The target is the bacterial phosphocarrier protein HPr.

Target sequence: MARLERMFLIVNTLGLHARAAAQLVQTANRYRAEVQVTKDGAEVNGKSIMGVLTLAAAKGTQIVVACEGEDAQAAMDALAKVIENGFGEK

Starting nanobody, numbered sequentially along the chain: QVQLQESGGGLVQAGGSLRLSCTTSGFTDSTDILSWFRQAPGEEREFVGAIVISVGFTYYADSVKGRFTISRDNAKNTFYLQMNSLKTEDTAVYYCAAADIYDSRHFEPKNFQYWGQGTQVTVSS

The predicted pose of the binder on its target:
Amino acid sequence: MARLERMFLIVNTLGLHARAAAQLVQTANRYRAEVQVTKDGAEVNGKSIMGVLTLAAAKGTQIVVACEGEDAQAAMDALAKVIENGFGEK
Amino acid sequence: QVQLQESGGGLVQAGGSLRLSCTTSGFTDSTDILSWFRQAPGEEREFVGAIVISVGFTYYADSVKGRFTISRDNAKNTFYLQMNSLKTEDTAVYYCAAADIYDSRHFEPKNFQYWGQGTQVTVSS
């Protein structure tokens, strides 16, 4: 299975607070692919809200999203859209 | 200002069901999360479950997962805790709590700014 990785910057003012983290997790949970999110070398499960909140990723933080599985490309495309749109926040 | 009030507590037999309500007012766009906690006599308050308000994502403590469900009414001013398959160890005072802009990794009481007064749930064998 191909493993896809992409780097993103957090662009919304509040960063990965509960609302934004939930949108990331809900998006990841739509896909069968494994989703990992890494910040500063700390890797968490992108399908776990506790994991994602642990990153404490503020605006301007670089994160790496990795997707692995049959639908990894679809997962990455959906995650990219949500992250690059700032989770619908300014 | 944010206000929370629990209701719906009572006495119920083990195996039974009960629905608690949390009536809310004063929530703003910054009000991020609503959680249920419970406290048995002589114990610290324990996390039960949470809902990320704007998106409806729910998360539960392992001890209640599959038995308890958090939901919100259509008017968006009342949250519910539906408790099914109740056990005697579920006996506690149940609190709803809310937090602005939530970014803590743990659902601990200290991370919540707004609290209701609690409602007693007693599960008898």
């Amino acid at each position: 299975m191909a493993r896809l990785e992409r780097m993103f910057l957090i662009v919304n003012t509040l960063g990965l607070h509960a609302r934004a983290a939930a949108q990331l997790v809900q998006t990841a949970n739509r896909y069968r692919a494994e989703v990992q999110v890494t910040k500063d070398g700390a890797e968490v499960n992108g399908k776990s809200i506790m994991g994602v909140l642990t990153l404490a990723a503020a605006k301007g933080t670089q994160i790496v999203v990795a997707c692995e599985g049959e639908d990894a490309q679809a997962a990455m495309d959906a995650l990219a859209k949500v992250i690059e749109n700032g989770f619908g926040e300014k | 200002q944010v206000q929370l009030q629990e209701s719906g507590g009572g006495l119920v037999q083990a195996g039974g069901s009960l629905r608690l309500s949390c009536t809310t007012s004063g929530f703003t766009d910054s009000t991020d999360i609503l959680s249920w906690f419970r406290q048995a006599p002589g114990e610290e308050r324990e996390f039960v479950g949470a809902i990320v308000i704007s998106v409806g994502f729910t998360y539960y403590a392992d001890s209640v997962k599959g038995r308890f469900t958090i939901s919100r009414d259509n008017a968006k001013n009342t949250f519910y805790l539906q408790m099914n398959s109740l056990k005697t160890e579920d006996t506690a005072v149940y609190y709803c709590a809310a937090a602005d802009i939530y970014d803590s990794r743990h659902f601990e009481p200290k991370n919540f700014q707004y609290w209701g007064q609690g409602t007693q749930v007693t599960v008898s064998s």

All structures and binding outcomes here are computational predictions, and none has been measured.

## Step 1: Tyr59Asp + Ile101Phe

Against HPr, the Tyr59Asp + Ile101Phe variant is predicted to be a worse binder than the starting design, which remains the baseline. In the baseline, CDR2 Tyr59 rests on target Ile49 and Met50, and CDR3 Ile101 on target Leu14 and His17. The variant cannot be placed reliably, so its contacts are unknown. A charge beside a hydrophobic patch could be costly, as could the bulkier ring at 101.

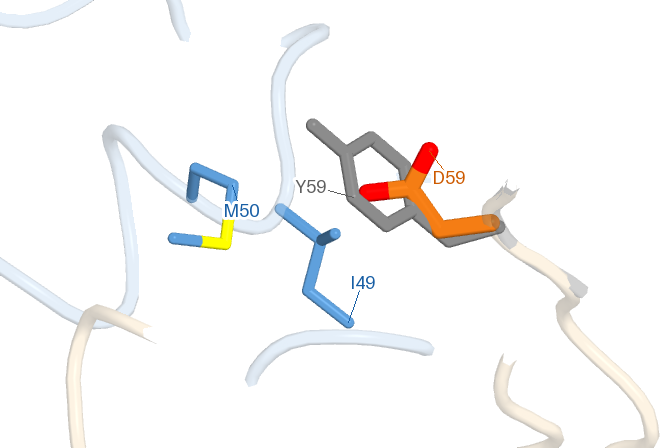
Tyr59Asp overlaid on the baseline pose, with the old side chain gray, the new one orange, and target Ile49 and Met50 blue. Here and below, any dashes link polar atoms that lie close in one sampled model; the text follows the consensus of the predictions, so the two can differ.

## Step 2: Tyr102Phe

The binder with Tyr102Phe roughly matches the baseline in predicted binding, and the mutation is not kept. With either ring, this CDR3 residue lies against target Ala18 and shares a backbone hydrogen bond with it. Phenylalanine also reaches target Leu53, without evident benefit. The tyrosine hydroxyl appears dispensable.

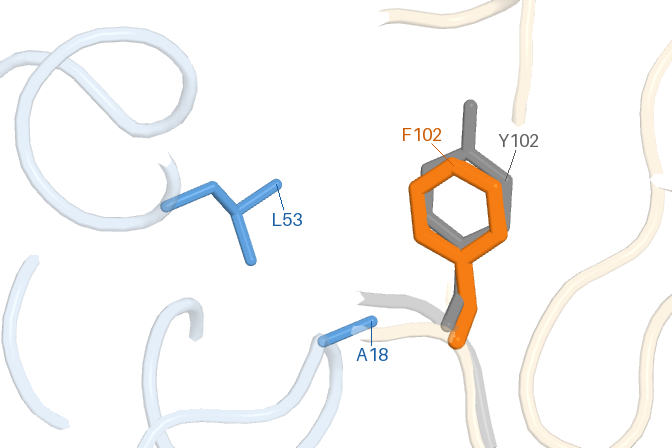
Tyr102Phe beside target Ala18 and Leu53.

## Step 3: Ile101Glu + Tyr102Glu

The Ile101Glu + Tyr102Glu variant is expected to gain a great deal of affinity, and it becomes the baseline. Binder Glu101 keeps the contact with target Leu14, stops packing against His17 and forms a salt bridge with Arg19. Binder Glu102 only grazes target Leu14, and the backbone hydrogen bond to target Ala18 passes to binder Ser104.

In CDR1, Ile33 now meets target Ala18, while Asp32 trades its bond to that residue's backbone for a salt bridge with target Arg19. Binder Ser54 and Arg105 lose their packing against target Arg19 and Thr54, respectively. Better charge pairing around the target arginine plausibly drives the gain, though neither mutation can be credited alone.

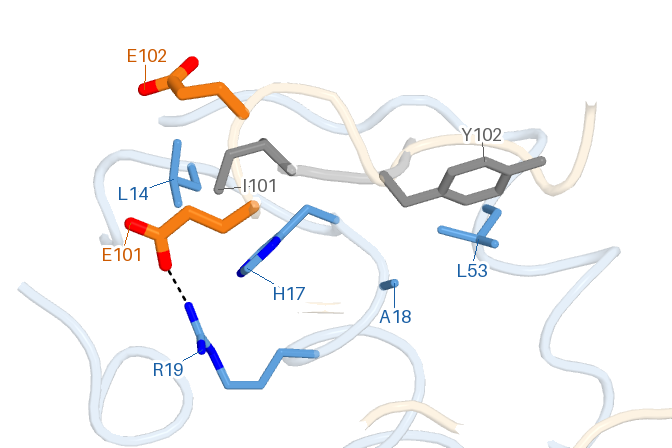
Ile101Glu + Tyr102Glu with target Leu14, His17, Ala18, Arg19 and Leu53.

## Step 4: Asp32Thr + Phe57Pro

When Asp32Thr + Phe57Pro is introduced into the baseline, modelled binding is greatly weakened, and the pair is dropped. No dependable complex emerges. Binder Asp32 had bonded to target His17 and Arg19, while CDR2 Phe57 covered target Ala22, Val25, Gln26 and Ile49. Threonine removes the charge, and proline removes the aromatic ring while constraining the backbone, so either could be responsible.

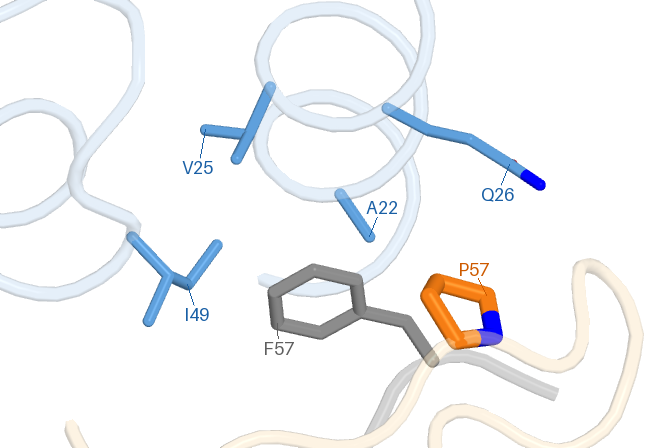
Phe57Pro with target Ala22, Val25, Gln26 and Ile49.

## Step 5: Ile33Leu

The Ile33Leu variant is predicted to be a better HPr binder than the baseline and takes its place. Binder Ile33 sat against target Ala18, whereas Leu33 holds no consistent contact in this model. Its neighbour Asp32 also loses its hydrogen bonds and salt bridge to target His17 and Arg19. These contacts do not explain the gain. Leucine, which branches farther from the backbone, may simply suit the CDR1 conformation.

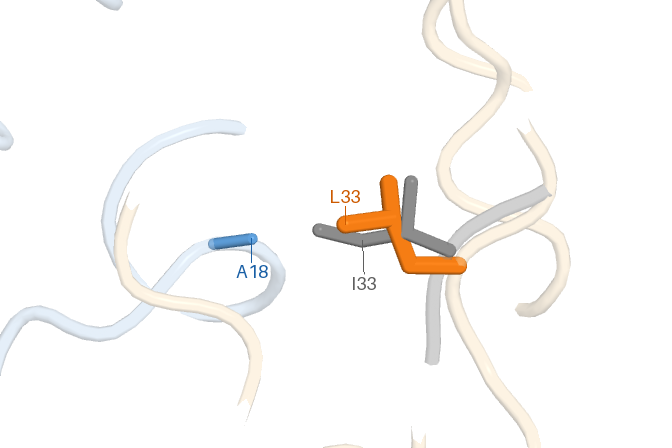
Ile33Leu near target Ala18.

## Step 6: Ser54Gly

The binder with Ser54Gly is computed to bind about as well as the baseline, so serine stays. This CDR2 residue only brushes target Arg19, and glycine makes no lasting contact. Binder Asp32 regains bonds to target His17 and Arg19, and binder Ser104 adds a hydrogen bond to the target Ala18 backbone. Meanwhile, binder Val55 and Glu102 lose their packing with target Gln23 and Leu14, respectively. The gains and losses may cancel.

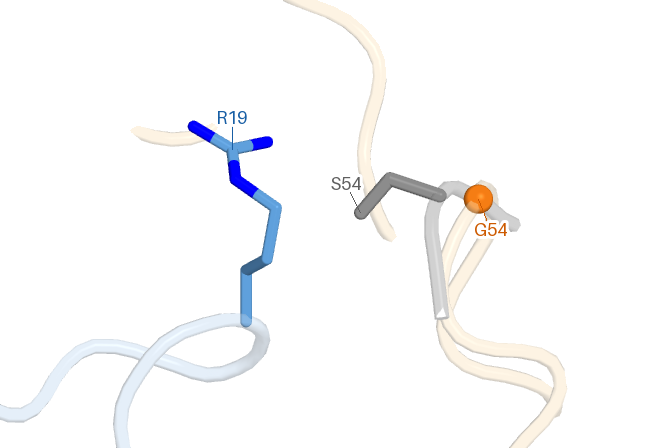
Ser54Gly near target Arg19.

## Step 7: Phe57Ser

The Phe57Ser variant is expected to lose much of its affinity and is discarded. The binder's phenyl ring spans target Ala22, Val25, Gln26 and Ile49, all in helices, but serine scarcely reaches Ala22 and Gln26. Binder Val55 shifts from target Gln23 to Ala22, and binder Tyr59 loses target Met50. This single mutation suggests that the ring both buries hydrophobic surface and steadies the neighbouring CDR2 contacts.

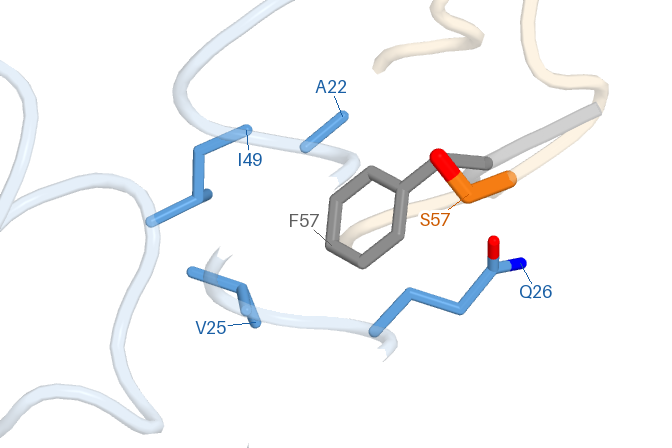
Phe57Ser with target Ala22, Val25, Gln26 and Ile49.

## Step 8: Gly56Asp + Arg105Val

When Gly56Asp + Arg105Val is introduced, predicted binding improves, and both mutations enter the baseline. In CDR2, Gly56 skims target Gln26, while Asp56 has no stable partner. In CDR3, Arg105 donates a hydrogen bond to the target Leu14 backbone, while Val105 only grazes target His17 and Leu53. Binder Glu102 also loses its packing with target Leu14.

The contacts offer no clear reason for the gain. Both mutations make the binder more negative, which might suit a site containing target Arg19.

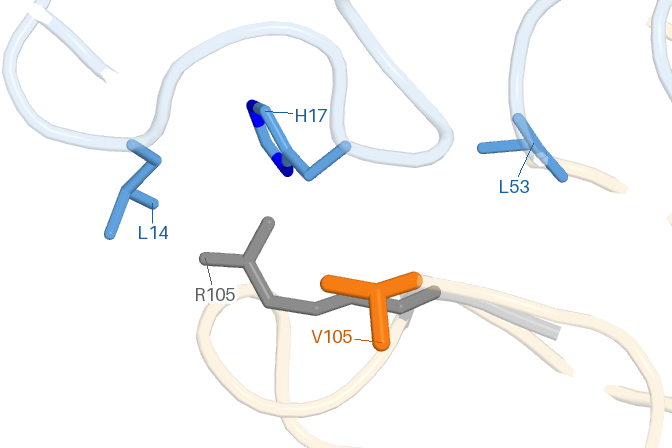
Arg105Val with target Leu14, His17 and Leu53.

## Step 9: Asp32Arg + Phe57Tyr

Against HPr, the Asp32Arg + Phe57Tyr variant is modelled as a far worse binder than the baseline and is set aside. Its binding geometry is unresolved. Binder Asp32 lightly touches target Arg19 in the baseline, so arginine there could bring like charges together. Tyrosine at 57 adds a hydroxyl to a ring seated on target Ala22, Val25, Gln26 and Ile49, where it may lack room or a partner. The two effects cannot be separated.

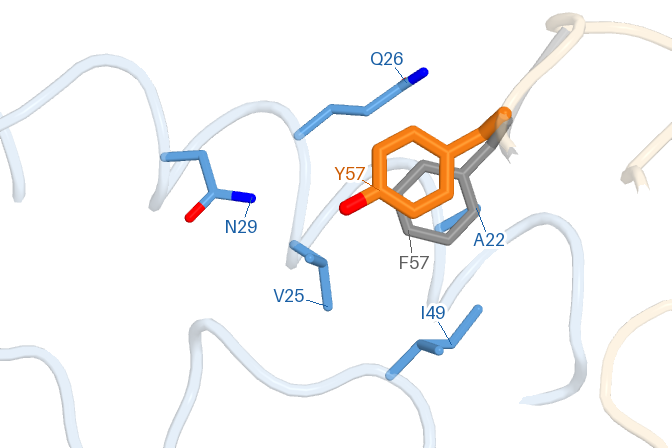
Phe57Tyr overlaid on the baseline pose, with target Ala22, Val25, Gln26, Asn29 and Ile49.

## Step 10: Val55Thr

The binder with Val55Thr falls far short of the baseline in predicted binding, so valine is retained. CDR2 Val55 leans on target Gln23 and hydrogen-bonds through its backbone to target Gln26. Threonine makes only faint contacts with target Arg19, Ala22, Gln23 and Gln26, although binder Glu102 recovers target Leu14. Because the two side chains are similar in size and shape, the penalty probably comes from replacing a methyl with a hydroxyl that is costly to strip of water.

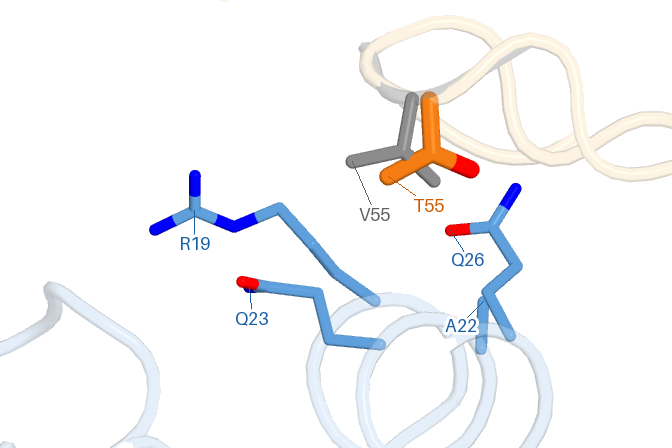
Val55Thr with target Arg19, Ala22, Gln23 and Gln26.

## Step 11: Val52Ile + Val105Arg

The Val52Ile + Val105Arg variant is expected to lose affinity and is not carried forward. CDR2 Val52 fits against target Ala18, Arg19 and Ala22, and the larger isoleucine loses Ala22. The restored binder Arg105 bonds to the target Leu14 backbone and lies along target His17. Binder Val55 and Glu102 pick up target Arg19 and Leu14, respectively. Added contacts thus need not help: a poorer fit at 52 or the returning positive charge may outweigh them.

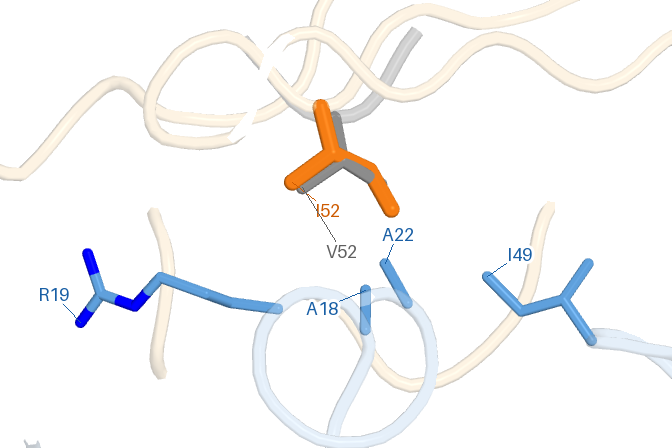
Val52Ile with target Ala18, Arg19, Ala22 and Ile49.

## Step 12: Asp32Asn + Val105Leu

When Asp32Asn + Val105Leu is introduced, computed binding weakens sharply, and the baseline stands. The variant has no trustworthy placement. Both original residues make only marginal contacts, Asp32 with target Arg19 and Val105 with target His17 and Leu53. Asparagine keeps the shape but removes a charge that could act at a distance, while leucine might crowd the CDR3 interface.

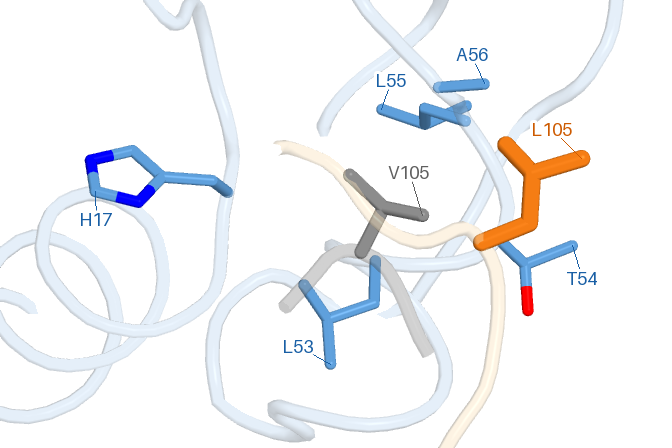
Val105Leu overlaid on the baseline pose, with target His17, Leu53, Thr54, Leu55 and Ala56.

## Step 13: Tyr59Phe + Phe107His

The Tyr59Phe + Phe107His variant is predicted to be a poorer HPr binder than the baseline and is dropped. Binder Phe59 preserves the contacts with target Ile49 and Met50. In CDR3, Phe107 covers target Ile49, Met50 and Leu53, but histidine keeps only Met50. Binder Phe47 and Val105 gain target Met50 and His17, respectively, and binder Val55 loses its bond to target Gln26. Reduced hydrophobic coverage at 107 is a plausible cause, though it is not isolated.

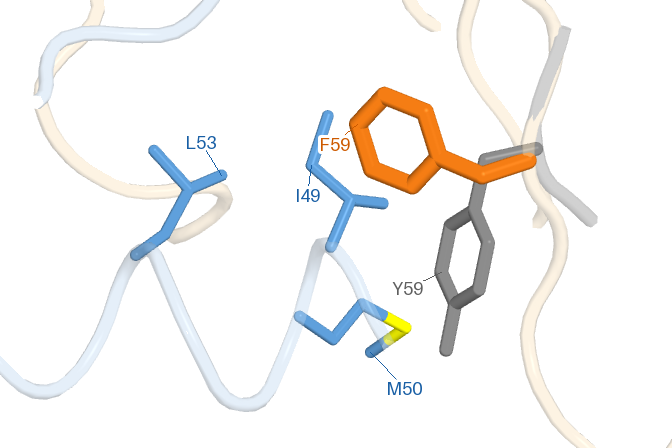
Tyr59Phe with target Ile49, Met50 and Leu53.

## Step 14: Asp32Gln + Leu33Ile

The binder with Asp32Gln + Leu33Ile is predicted to underperform the baseline by a wide margin, and neither mutation is kept. In the baseline model, binder Asp32 brushes target Arg19 and binder Leu33 now rests on target Ala18. The variant yields no reliable complex. Isoleucine at 33 was less favorable earlier but still allowed a defined interface, which hints that losing the aspartate adds to the damage.

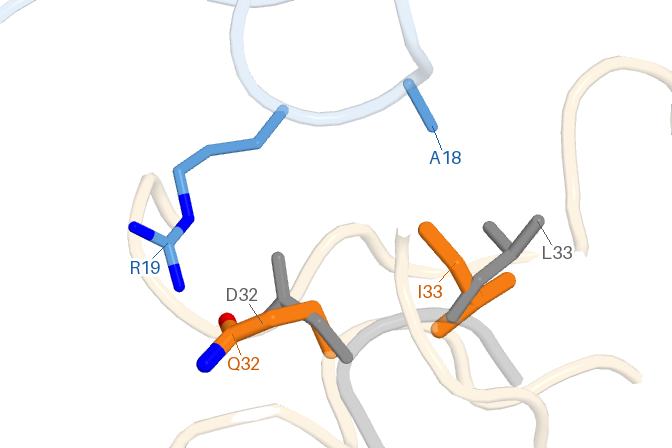
Asp32Gln + Leu33Ile with target Ala18 and Arg19.

## Step 15: Leu33Arg + His106Met

The Leu33Arg + His106Met variant is expected to suffer a large loss of affinity and is rejected. Arginine at 33 retains only a trace of leucine's contact with target Ala18. CDR3 His106 skims target Met50, Leu53 and Thr54, and methionine skims only Leu53. Binder Val52 also loses target Ala18, and binder Glu101 loses target Leu14 and His17. A long cationic side chain near target Ala18 and Arg19 could unsettle all three loops, although Met106 may contribute.

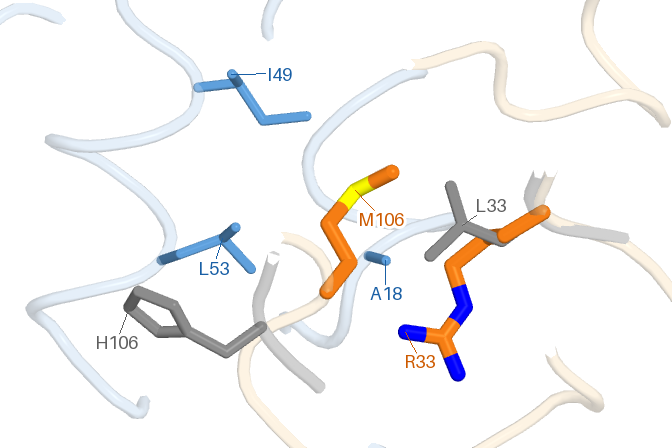
Leu33Arg + His106Met, with the baseline binder overlaid on the new pose, beside target Ala18, Ile49 and Leu53.

## Step 16: Tyr59Ile

When Tyr59Ile is introduced into the baseline, predicted binding is weakened, so tyrosine stays. Isoleucine holds target Ile49 but loses Met50, while binder Val105 gains target His17. Hydrophobicity alone seems insufficient at 59, where an aromatic ring has the reach to cover both target side chains.

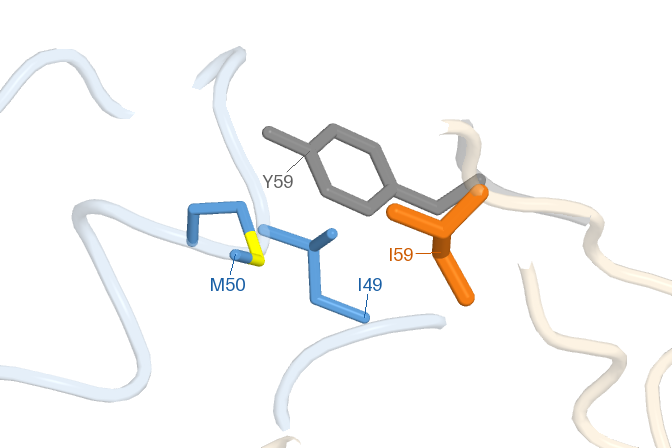
Tyr59Ile with target Ile49 and Met50.

## Step 17: Asp32Tyr + Phe107Tyr

Against HPr, the Asp32Tyr + Phe107Tyr variant is computed to be a much worse binder than the baseline and is not adopted. Its position on the target is too uncertain to assign contacts. Tyrosine at 32 replaces a small acid near target Arg19 with a bulky neutral ring. At 107 it brings a hydroxyl toward nonpolar target Ile49, Met50 and Leu53. Either could be unfavorable.

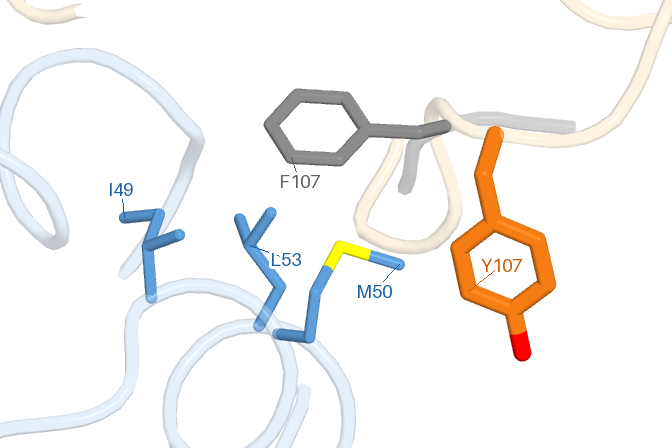
Phe107Tyr with target Ile49, Met50 and Leu53.

## Step 18: Glu102Arg

The binder with Glu102Arg trails the baseline badly in modelled affinity, and glutamate stays. Neither side chain engages closely: glutamate grazes target Leu14, and arginine grazes Leu14 and His17. However, binder Glu101 exchanges its backbone hydrogen bond to target His17 for simple packing, and binder Ser104 loses its backbone bond to target Ala18. Charge reversal may disturb the CDR3 conformation or repel target Arg19.

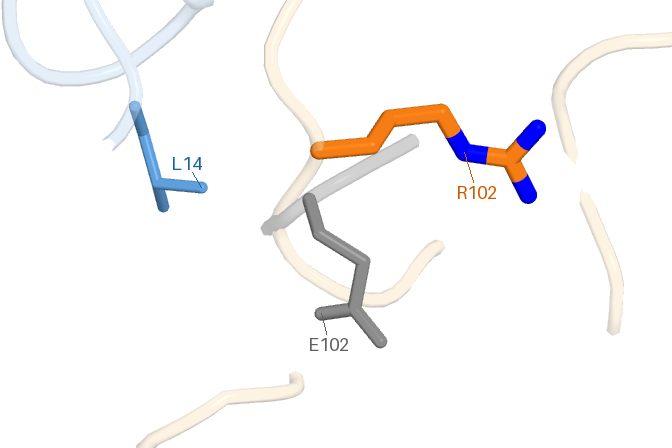
Glu102Arg near target Leu14.

## The best design and what HPr favors

The best design is the Step 8 variant, which carries Ile33Leu + Gly56Asp + Ile101Glu + Tyr102Glu + Arg105Val. It is predicted to bind far better than the start, with a confidently modelled interface.

Final sequence: QVQLQESGGGLVQAGGSLRLSCTTSGFTDSTDLLSWFRQAPGEEREFVGAIVISVDFTYYADSVKGRFTISRDNAKNTFYLQMNSLKTEDTAVYYCAAADEEDSVHFEPKNFQYWGQGTQVTVSS

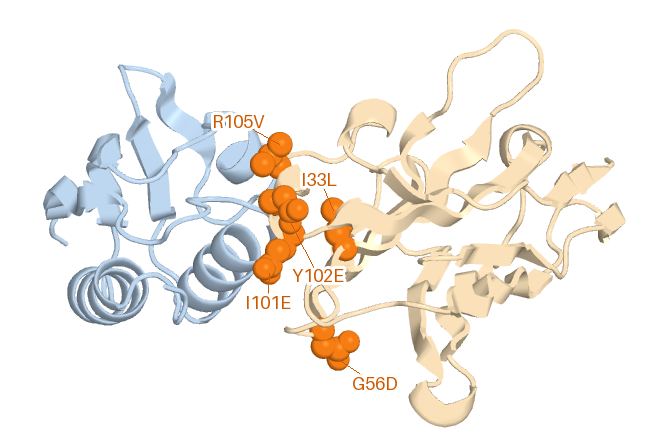
The final complex, with HPr pale blue, the nanobody pale orange and the side chains that differ from the start as orange spheres.

The predictions favor aromatic coverage of the target helices: binder Phe57 on target Ala22, Val25, Gln26 and Ile49, binder Tyr59 on target Ile49 and Met50, and binder Phe107 on that pair plus Leu53. Aliphatic residues fill in alongside, with binder Leu33 and Val52 at target Ala18 and binder Val55 at target Gln23. Polar links join binder Ser54 to target Arg19, and the backbones of binder Glu101 and Ser104 to target His17 and Ala18, respectively.

They also favor acidic binder loops, with Asp32, Glu101 and Glu102, even where direct contact is slight. Only Glu102 is tested alone; every variant lacking Asp32 fares far worse, but each carries a second mutation.

The clearest things to avoid in the binder are a small polar residue at 57, a hydroxyl at 55, loss of the ring at 59 and positive charge at 102. Paired mutations suggest, less firmly, avoiding arginine at 32, 33 and 105 and more polar rings at 107.